Student: The target is a nuclear transport factor 2 family protein.

Target sequence: MQVDIPGNCGNAPRHQIIIGIIEALHAKDLQALHERCAEDVRWEIAGSGKITGFEAIAQWAKSGTPTDSLKFSSVLTHGKEGSVDGICTDDSGASTHFSHVFQFASAGKNAKLKAVRSYFIPAAS

Starting nanobody, numbered sequentially: QVQLVESGGGLVQAGGSLRLSCAASGSISSTYVKGWYRQAPGKQRELVATIFSDGDTFYADSVKGRFTISRDNAKNTVYLQMNSLKPEDTAVYYCRHTNIYGYDDIAYWGQGTQVTVSS

Structure prediction before any mutation:
């Protein structure tokens, strides 16, 4: 999986954390996801529904198509919140625009991920 | 409704072994994700082990190499083999079954079984 991060945005610790969560999701790296997530983490997929708990999120991650490339456009953090957007391409060549909004349990760098709200918009092919 | 009943807990000396069982008292799909959690006094409940619908497993770092999750779908039972037990494994152990069909997740919890590991 090829990953492309904007210059300078990936050096801040919380920026690296939220980028890493999305990399782990697409790479199906369950250990990395578990290290970042609270056990009762909630992941909302706008227009679709909400997944509650690490095991359910892990099963969701396993069911996704393999990702060939993951390109981040913006990476933003403030307090216990963060946001990324970009585009991913699967192994069939299909592309999806994404946005993720993150909420951590606190502003500390070791805080667990408490909630995510994700927006996925298929690109025209 | 599904009810989950854990069994196999008890008192054991450090270095010993226990095998936990979790039997479902109703119909439960093989597509359910099944897991074991534990909660020590004064601590948050934590994931111990998961078996996914495809049979893949996941373990918390603290139990890797010592604990093994398995299942018998014909008996609607999930197991946790716990070897090389340590005093820090002392907790109430809960089984959990969950399903994520179309983001309508359903979770069932057992009432728990006590595991006590003496030094």
């Amino acid at each position: 999986m090829q990953v492309d991060i904007p210059g300078n945005c990936g050096n801040a610790p919380r920026h690296q954390i939220i980028i890493g969560i999305i990399e782990a999701l697409h790479a199906k790296d369950l250990q990395a996801l578990h290290e970042r997530c609270a056990e009762d983490v909630r992941w909302e997929i706008a227009g679709s529904g909400k997944i509650t708990g690490f095991e359910a999120i892990a099963q969701w991650a396993k069911s996704g198509t393999p990702t060939d490339s993951l390109k981040f456009s913006s990476v933003l953090t403030h307090g216990k919140e963060g946001s990324v957007d970009g585009i991913c391409t699967d192994d069939s060549g299909a592309s999806t625009h994404f946005s993720h909004v993150f909420q951590f349990a606190s502003a500390g760098k070791n805080a667990k991920l408490k909630a995510v709200r994700s927006y996925f918009i298929p690109a025209a092919s | 409704q599904v009810q989950l009943v854990e069994s196999g807990g008890g008192l054991v000396q450090a270095g010993g072994s226990l095998r936990l069982s979790c039997a479902a008292s109703g119909s439960i799909s093989s597509t359910y994700v099944k897991g074991w959690y534990r909660q020590a006094p004064g601590k948050q409940r934590e994931l111990v082990a998961t078996i996914f619908s495809d049979g893949d497993t996941f373990y918390a770092d603290s139990v890797k190499g010592r604990f093994t999750i398995s299942r018998d779908n014909a008996k609607n039972t999930v197991y946790l083999q716990m070897n090389s037990l340590k005093p820090e494994d002392t907790a109430v152990y809960y089984c959990r079954h969950t399903n994520i069909y179309g983001y309508d997740d359903i979770a069932y919890w057992g009432q728990g079984t006590q595991v006590t590991v003496s030094s």

Tutor: All structures and binding effects here are computed predictions, not measurements.

Student: What does the binder double swap Phe52→Ile/Tyr103→Thr do?

Tutor: Predicted affinity falls sharply. In the starting design, our reference, Phe52 in CDR2 rests against target Leu30, Ala58, Gln59 and Lys62, while Tyr103 in CDR3 covers target Ile45, Ser48, Gly49 and Ile51. The variant has no reliable placement. Smaller side chains may leave those surfaces unfilled, but neither swap can be blamed individually.

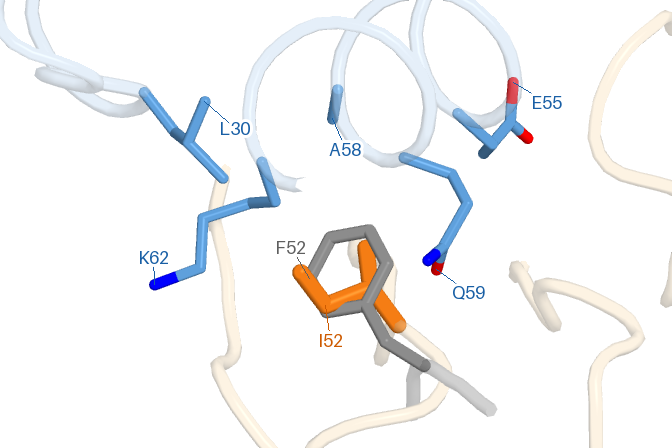
Phe52→Ile, with the old side chain gray, the new one orange, and target Leu30, Glu55, Ala58, Gln59 and Lys62 blue. The close-ups each come from a single predicted structure, whose polar contacts are dashed; some don't hold up in repeat predictions, and the text doesn't count them.

Student: And Asp56→Ser/Tyr103→Leu?

Tutor: This variant is predicted to bind much worse. In CDR2, Asp56's salt bridge to target Lys62 becomes a hydrogen bond from serine. Leu103 still touches target Ser48 and Gly49 but misses Ile45 and Ile51. Lost charge pairing, reduced hydrophobic contact or both could be responsible.

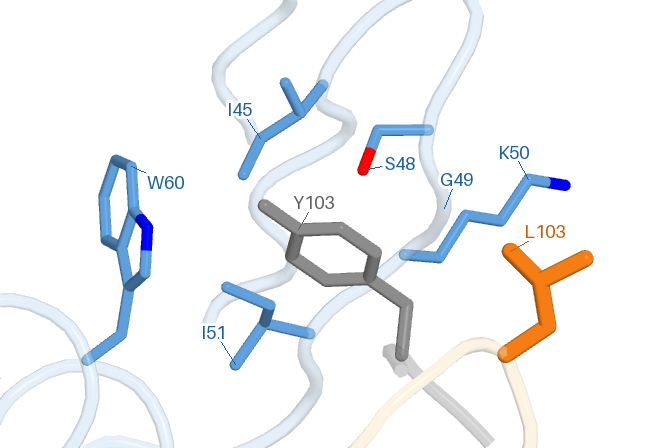
Tyr103→Leu beside target Ile45, Ser48, Gly49, Lys50, Ile51 and Trp60.

Student: What about Asp54→Tyr alone?

Tutor: The modelled interaction gets far weaker. Asp54, also in CDR2, forms another salt bridge to target Lys62, and with tyrosine there the binder's position becomes uncertain. A bulky neutral ring is probably a poor substitute for a small acid beside that positive charge.

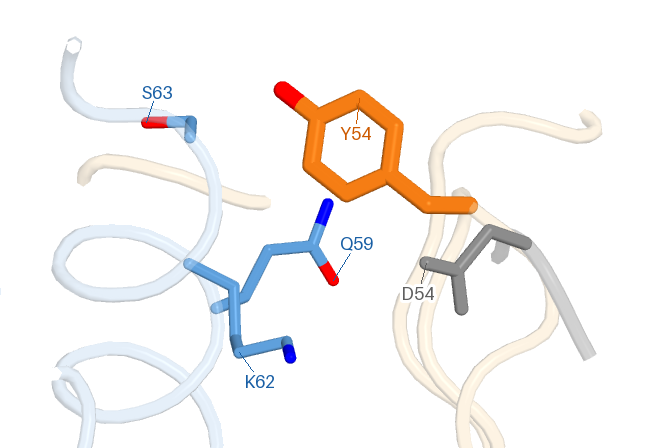
Asp54→Tyr near target Gln59, Lys62 and Ser63.

Student: How does Thr50→Ser fare?

Tutor: It is predicted to bind better, and it becomes the reference. This CDR2 position keeps its hydrogen bond to target Glu55 while shedding a methyl group and some packing against that residue. In CDR3, Asn99 gains a hydrogen bond to target Gln59, and Asp105 now touches target Ile51. The slimmer side chain may let the binder settle more comfortably.

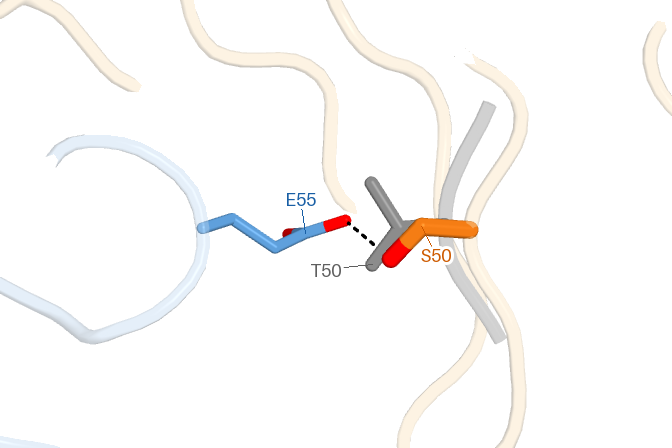
Thr50→Ser next to target Glu55.

Student: With Ser50 in place, what does Asp54→Tyr do?

Tutor: It is again predicted to be strongly deleterious. The reference still pairs Asp54 with target Lys62, whereas the variant yields no trustworthy complex. Ser50 apparently does not compensate for replacing that acid.

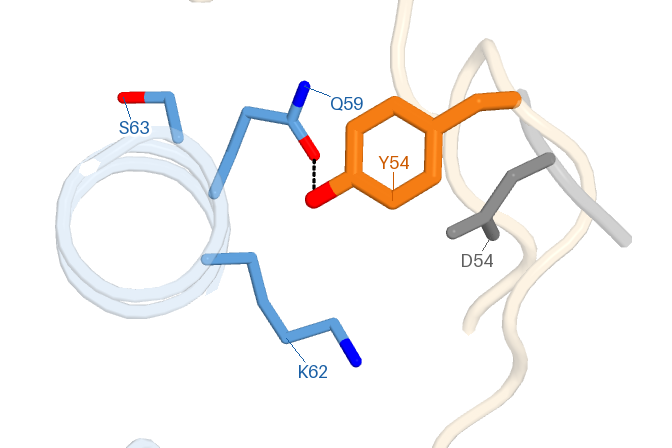
Asp54→Tyr in the Ser50 binder, with target Gln59, Lys62 and Ser63.

Student: And Ser50→Asn/Phe52→Trp?

Tutor: Predicted affinity falls steeply. In the reference, Ser50 bonds to target Glu55, and Phe52 lies against target Leu30, Ala58 and Lys62. Both replacements are larger and might crowd the interface, but without a dependable structure that remains a guess.

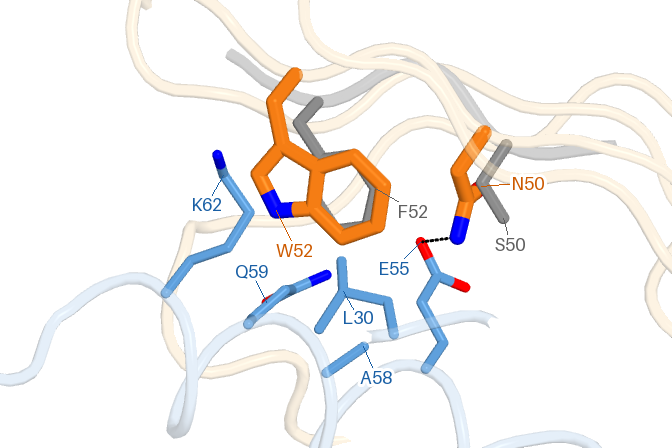
Ser50→Asn/Phe52→Trp among target Leu30, Glu55, Ala58, Gln59 and Lys62.

Student: What happens with Phe52→Asp/Tyr103→Met?

Tutor: The modelled interaction gets much weaker, and no clear binding arrangement emerges. Aspartate brings charge to the largely nonpolar patch that Phe52 covers. Methionine replaces a tyrosine that, in this reference, contacts target Ile45, Ser48, Gly49 and Trp60 and shares a backbone hydrogen bond with target Lys50. Losing either ring could be costly.

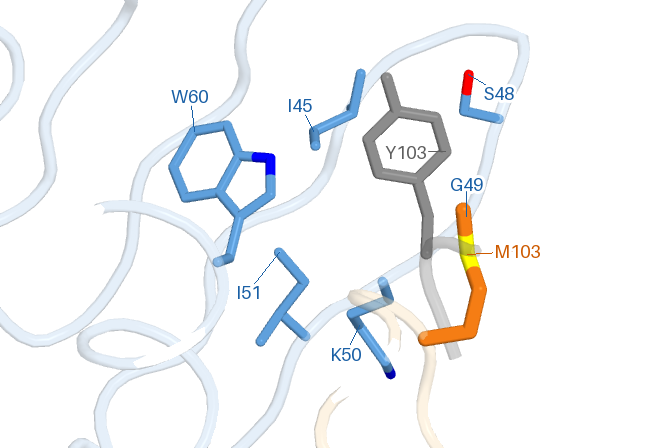
Tyr103→Met with target Ile45, Ser48, Gly49, Lys50, Ile51 and Trp60.

Student: How about Asp54→Gln?

Tutor: It is predicted to bind worse. The salt bridge disappears, and glutamine only grazes target Lys62. Around target Gln59, binder Ser53 gains hydrogen bonds while Val33 and Asn99 lose their contacts. Together with the tyrosine results, this suggests that position 54 needs the charge itself.

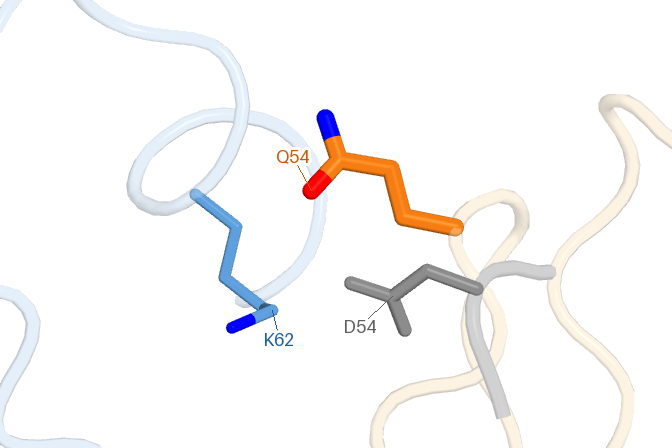
Asp54→Gln beside target Lys62.

Student: What does Thr31→Ile/Asp56→Tyr give?

Tutor: A large fall in predicted affinity. In the reference, the backbone of Thr31 in CDR1 hydrogen-bonds to target Gln59, and Asp56 pairs with target Lys62. The variant cannot be placed with confidence. Removing the acid is a plausible cause, though the two swaps are not separated.

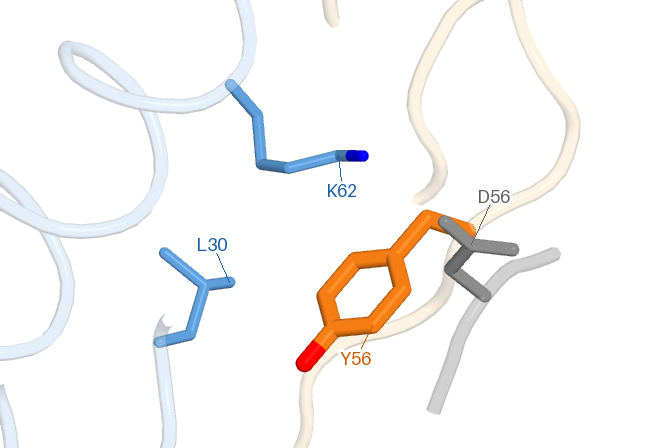
Asp56→Tyr near target Leu30 and Lys62.

Student: And Thr31→Asn?

Tutor: That swap is predicted to be neutral, so the reference keeps Thr31. Asparagine makes no lasting contact with the target, and the hydrogen bonds from binder positions 31 and 99 to target Gln59 both vanish. Those bonds therefore seem to contribute little.

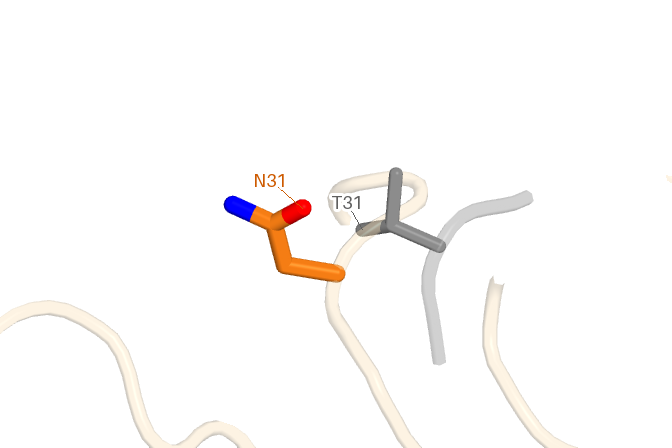
Thr31→Asn, with no target residue close enough to be drawn.

Student: What about Asp54→Ser/Asn99→Gln?

Tutor: The pair is predicted to be highly deleterious. Ser54 loses hold of target Lys62, and Gln99 merely brushes target Gln59. Binder Asp56 gains packing against Lys62, but Asp105 loses its contact with target Ile51 and its hydrogen bond to the backbone of target Thr52. The missing salt bridge fits the other results at position 54, although the CDR3 changes may also matter.

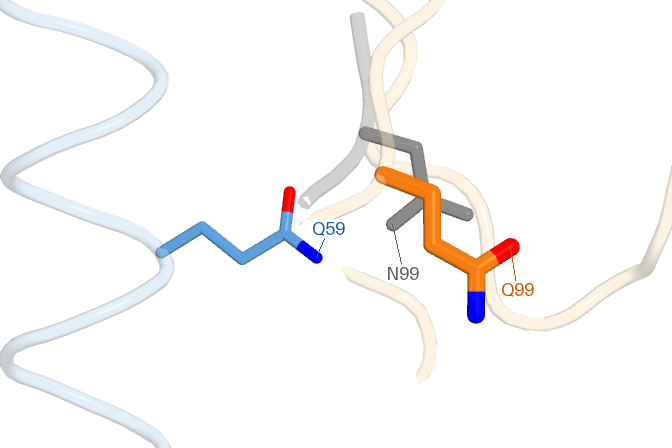
Asn99→Gln next to target Gln59.

Student: How does Thr98→Pro do?

Tutor: It is predicted to bind far worse, with no convincing docked structure. Thr98 in CDR3 only skims target Glu55, Ala56 and Gln59, so its contacts do not explain the result. Proline restricts the backbone and removes an amide hydrogen, which might distort the loop.

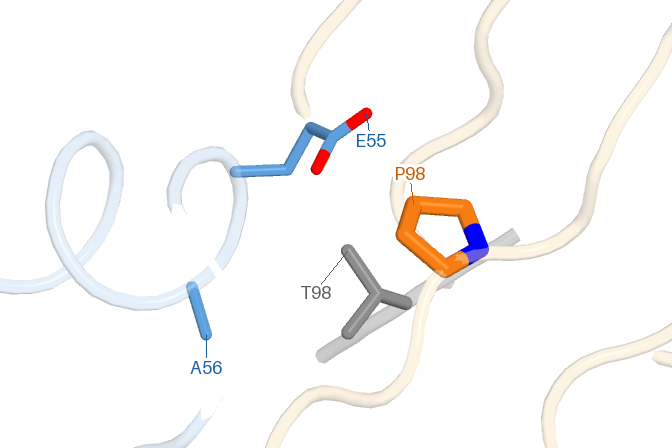
Thr98→Pro near target Glu55 and Ala56.

Student: And Thr31→Ile/Asp104→Thr?

Tutor: Predicted affinity rises sharply, and both swaps join Ser50 in the reference. Ile31 packs against target Gln59 in place of the backbone hydrogen bond. Position 104 in CDR3 hardly reaches target Lys50 before or after. Binder Asp56 gains packing against target Lys62, while Asn99, Ile100 and Asp105 lose contacts with target Gln59, Trp60 and Ile51, respectively.

Added nonpolar contact or an altered loop may help, but the contacts do not fully explain so large a gain, and neither swap earns sole credit. The result does make Tyr56 the likelier problem in Thr31→Ile/Asp56→Tyr.

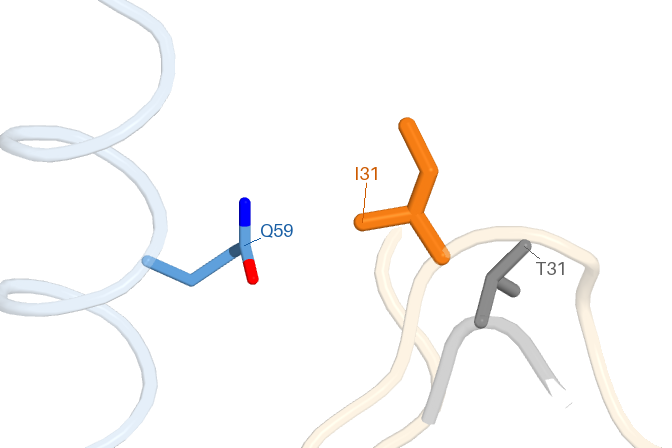
Thr31→Ile beside target Gln59.

Student: What does Ser50→His do?

Tutor: The modelled interaction gets far weaker. In this reference, Ser50 both hydrogen-bonds to target Glu55 and sits snugly against it. Histidine leaves the complex poorly defined, perhaps because its ring cannot fit there.

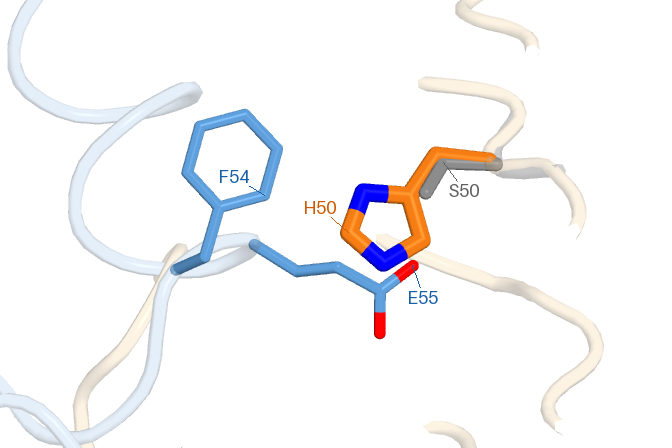
Ser50→His laid onto the reference's pose, with target Phe54 and Glu55.

Student: And Ser50→Gly?

Tutor: Predicted affinity falls heavily here too, and the binding mode is unresolved. Glycine removes the hydroxyl that bonds to target Glu55, so smallness alone seems insufficient. A compact hydroxyl side chain best accounts for all the results at this position.

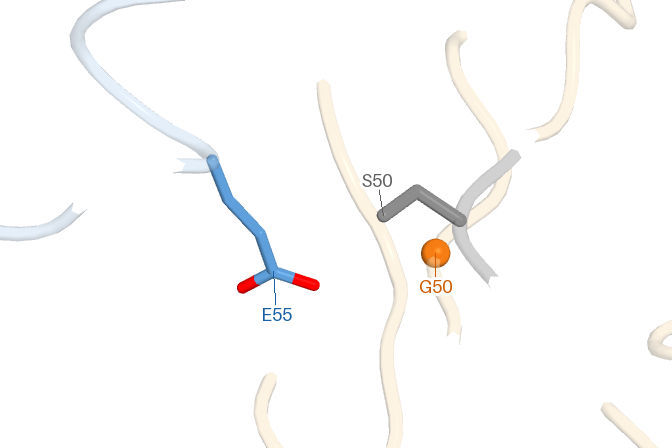
Ser50→Gly next to target Glu55.

Student: Which design is best overall?

Tutor: The one carrying Thr31→Ile/Thr50→Ser/Asp104→Thr. It is predicted to bind far better than the start, and its interface is modelled with confidence.

Final sequence: QVQLVESGGGLVQAGGSLRLSCAASGSISSIYVKGWYRQAPGKQRELVASIFSDGDTFYADSVKGRFTISRDNAKNTVYLQMNSLKPEDTAVYYCRHTNIYGYTDIAYWGQGTQVTVSS

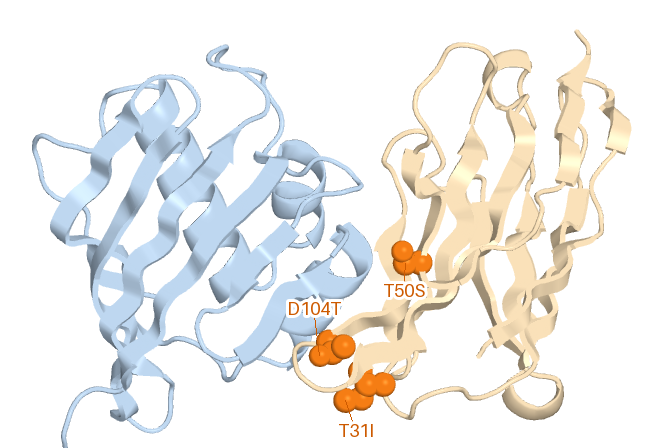
The final complex, with the target pale blue, the binder pale orange, and binder Ile31, Ser50 and Thr104 as orange spheres.

Student: So what does this target want from a binder?

Tutor: The predictions favor matched partners for two charged target residues. Glu55 takes hydrogen bonds from binder Tyr37 and Ser50 and a salt bridge from Arg96. Lys62 pairs with binder Asp54 and Asp56, with the clearest evidence for Asp54.

They also favor keeping the binder's aromatic rings: Phe52 against target Leu30, Ala58, Gln59 and Lys62, and Tyr103 over target Ile45, Ser48, Gly49 and Trp60, though both are changed only in double swaps. Binder Phe58 and Leu47 cover target Phe54, and Asp105 bonds to the backbone of target Thr52, but no variant probes them. Binder Ile31, which leans on target Gln59, and Thr104 are favored as a pair.

The predictions argue against neutralizing the binder acids around Lys62, replacing the rings at 52 and 103, adding bulk or removing the hydroxyl at 50, and putting proline at 98.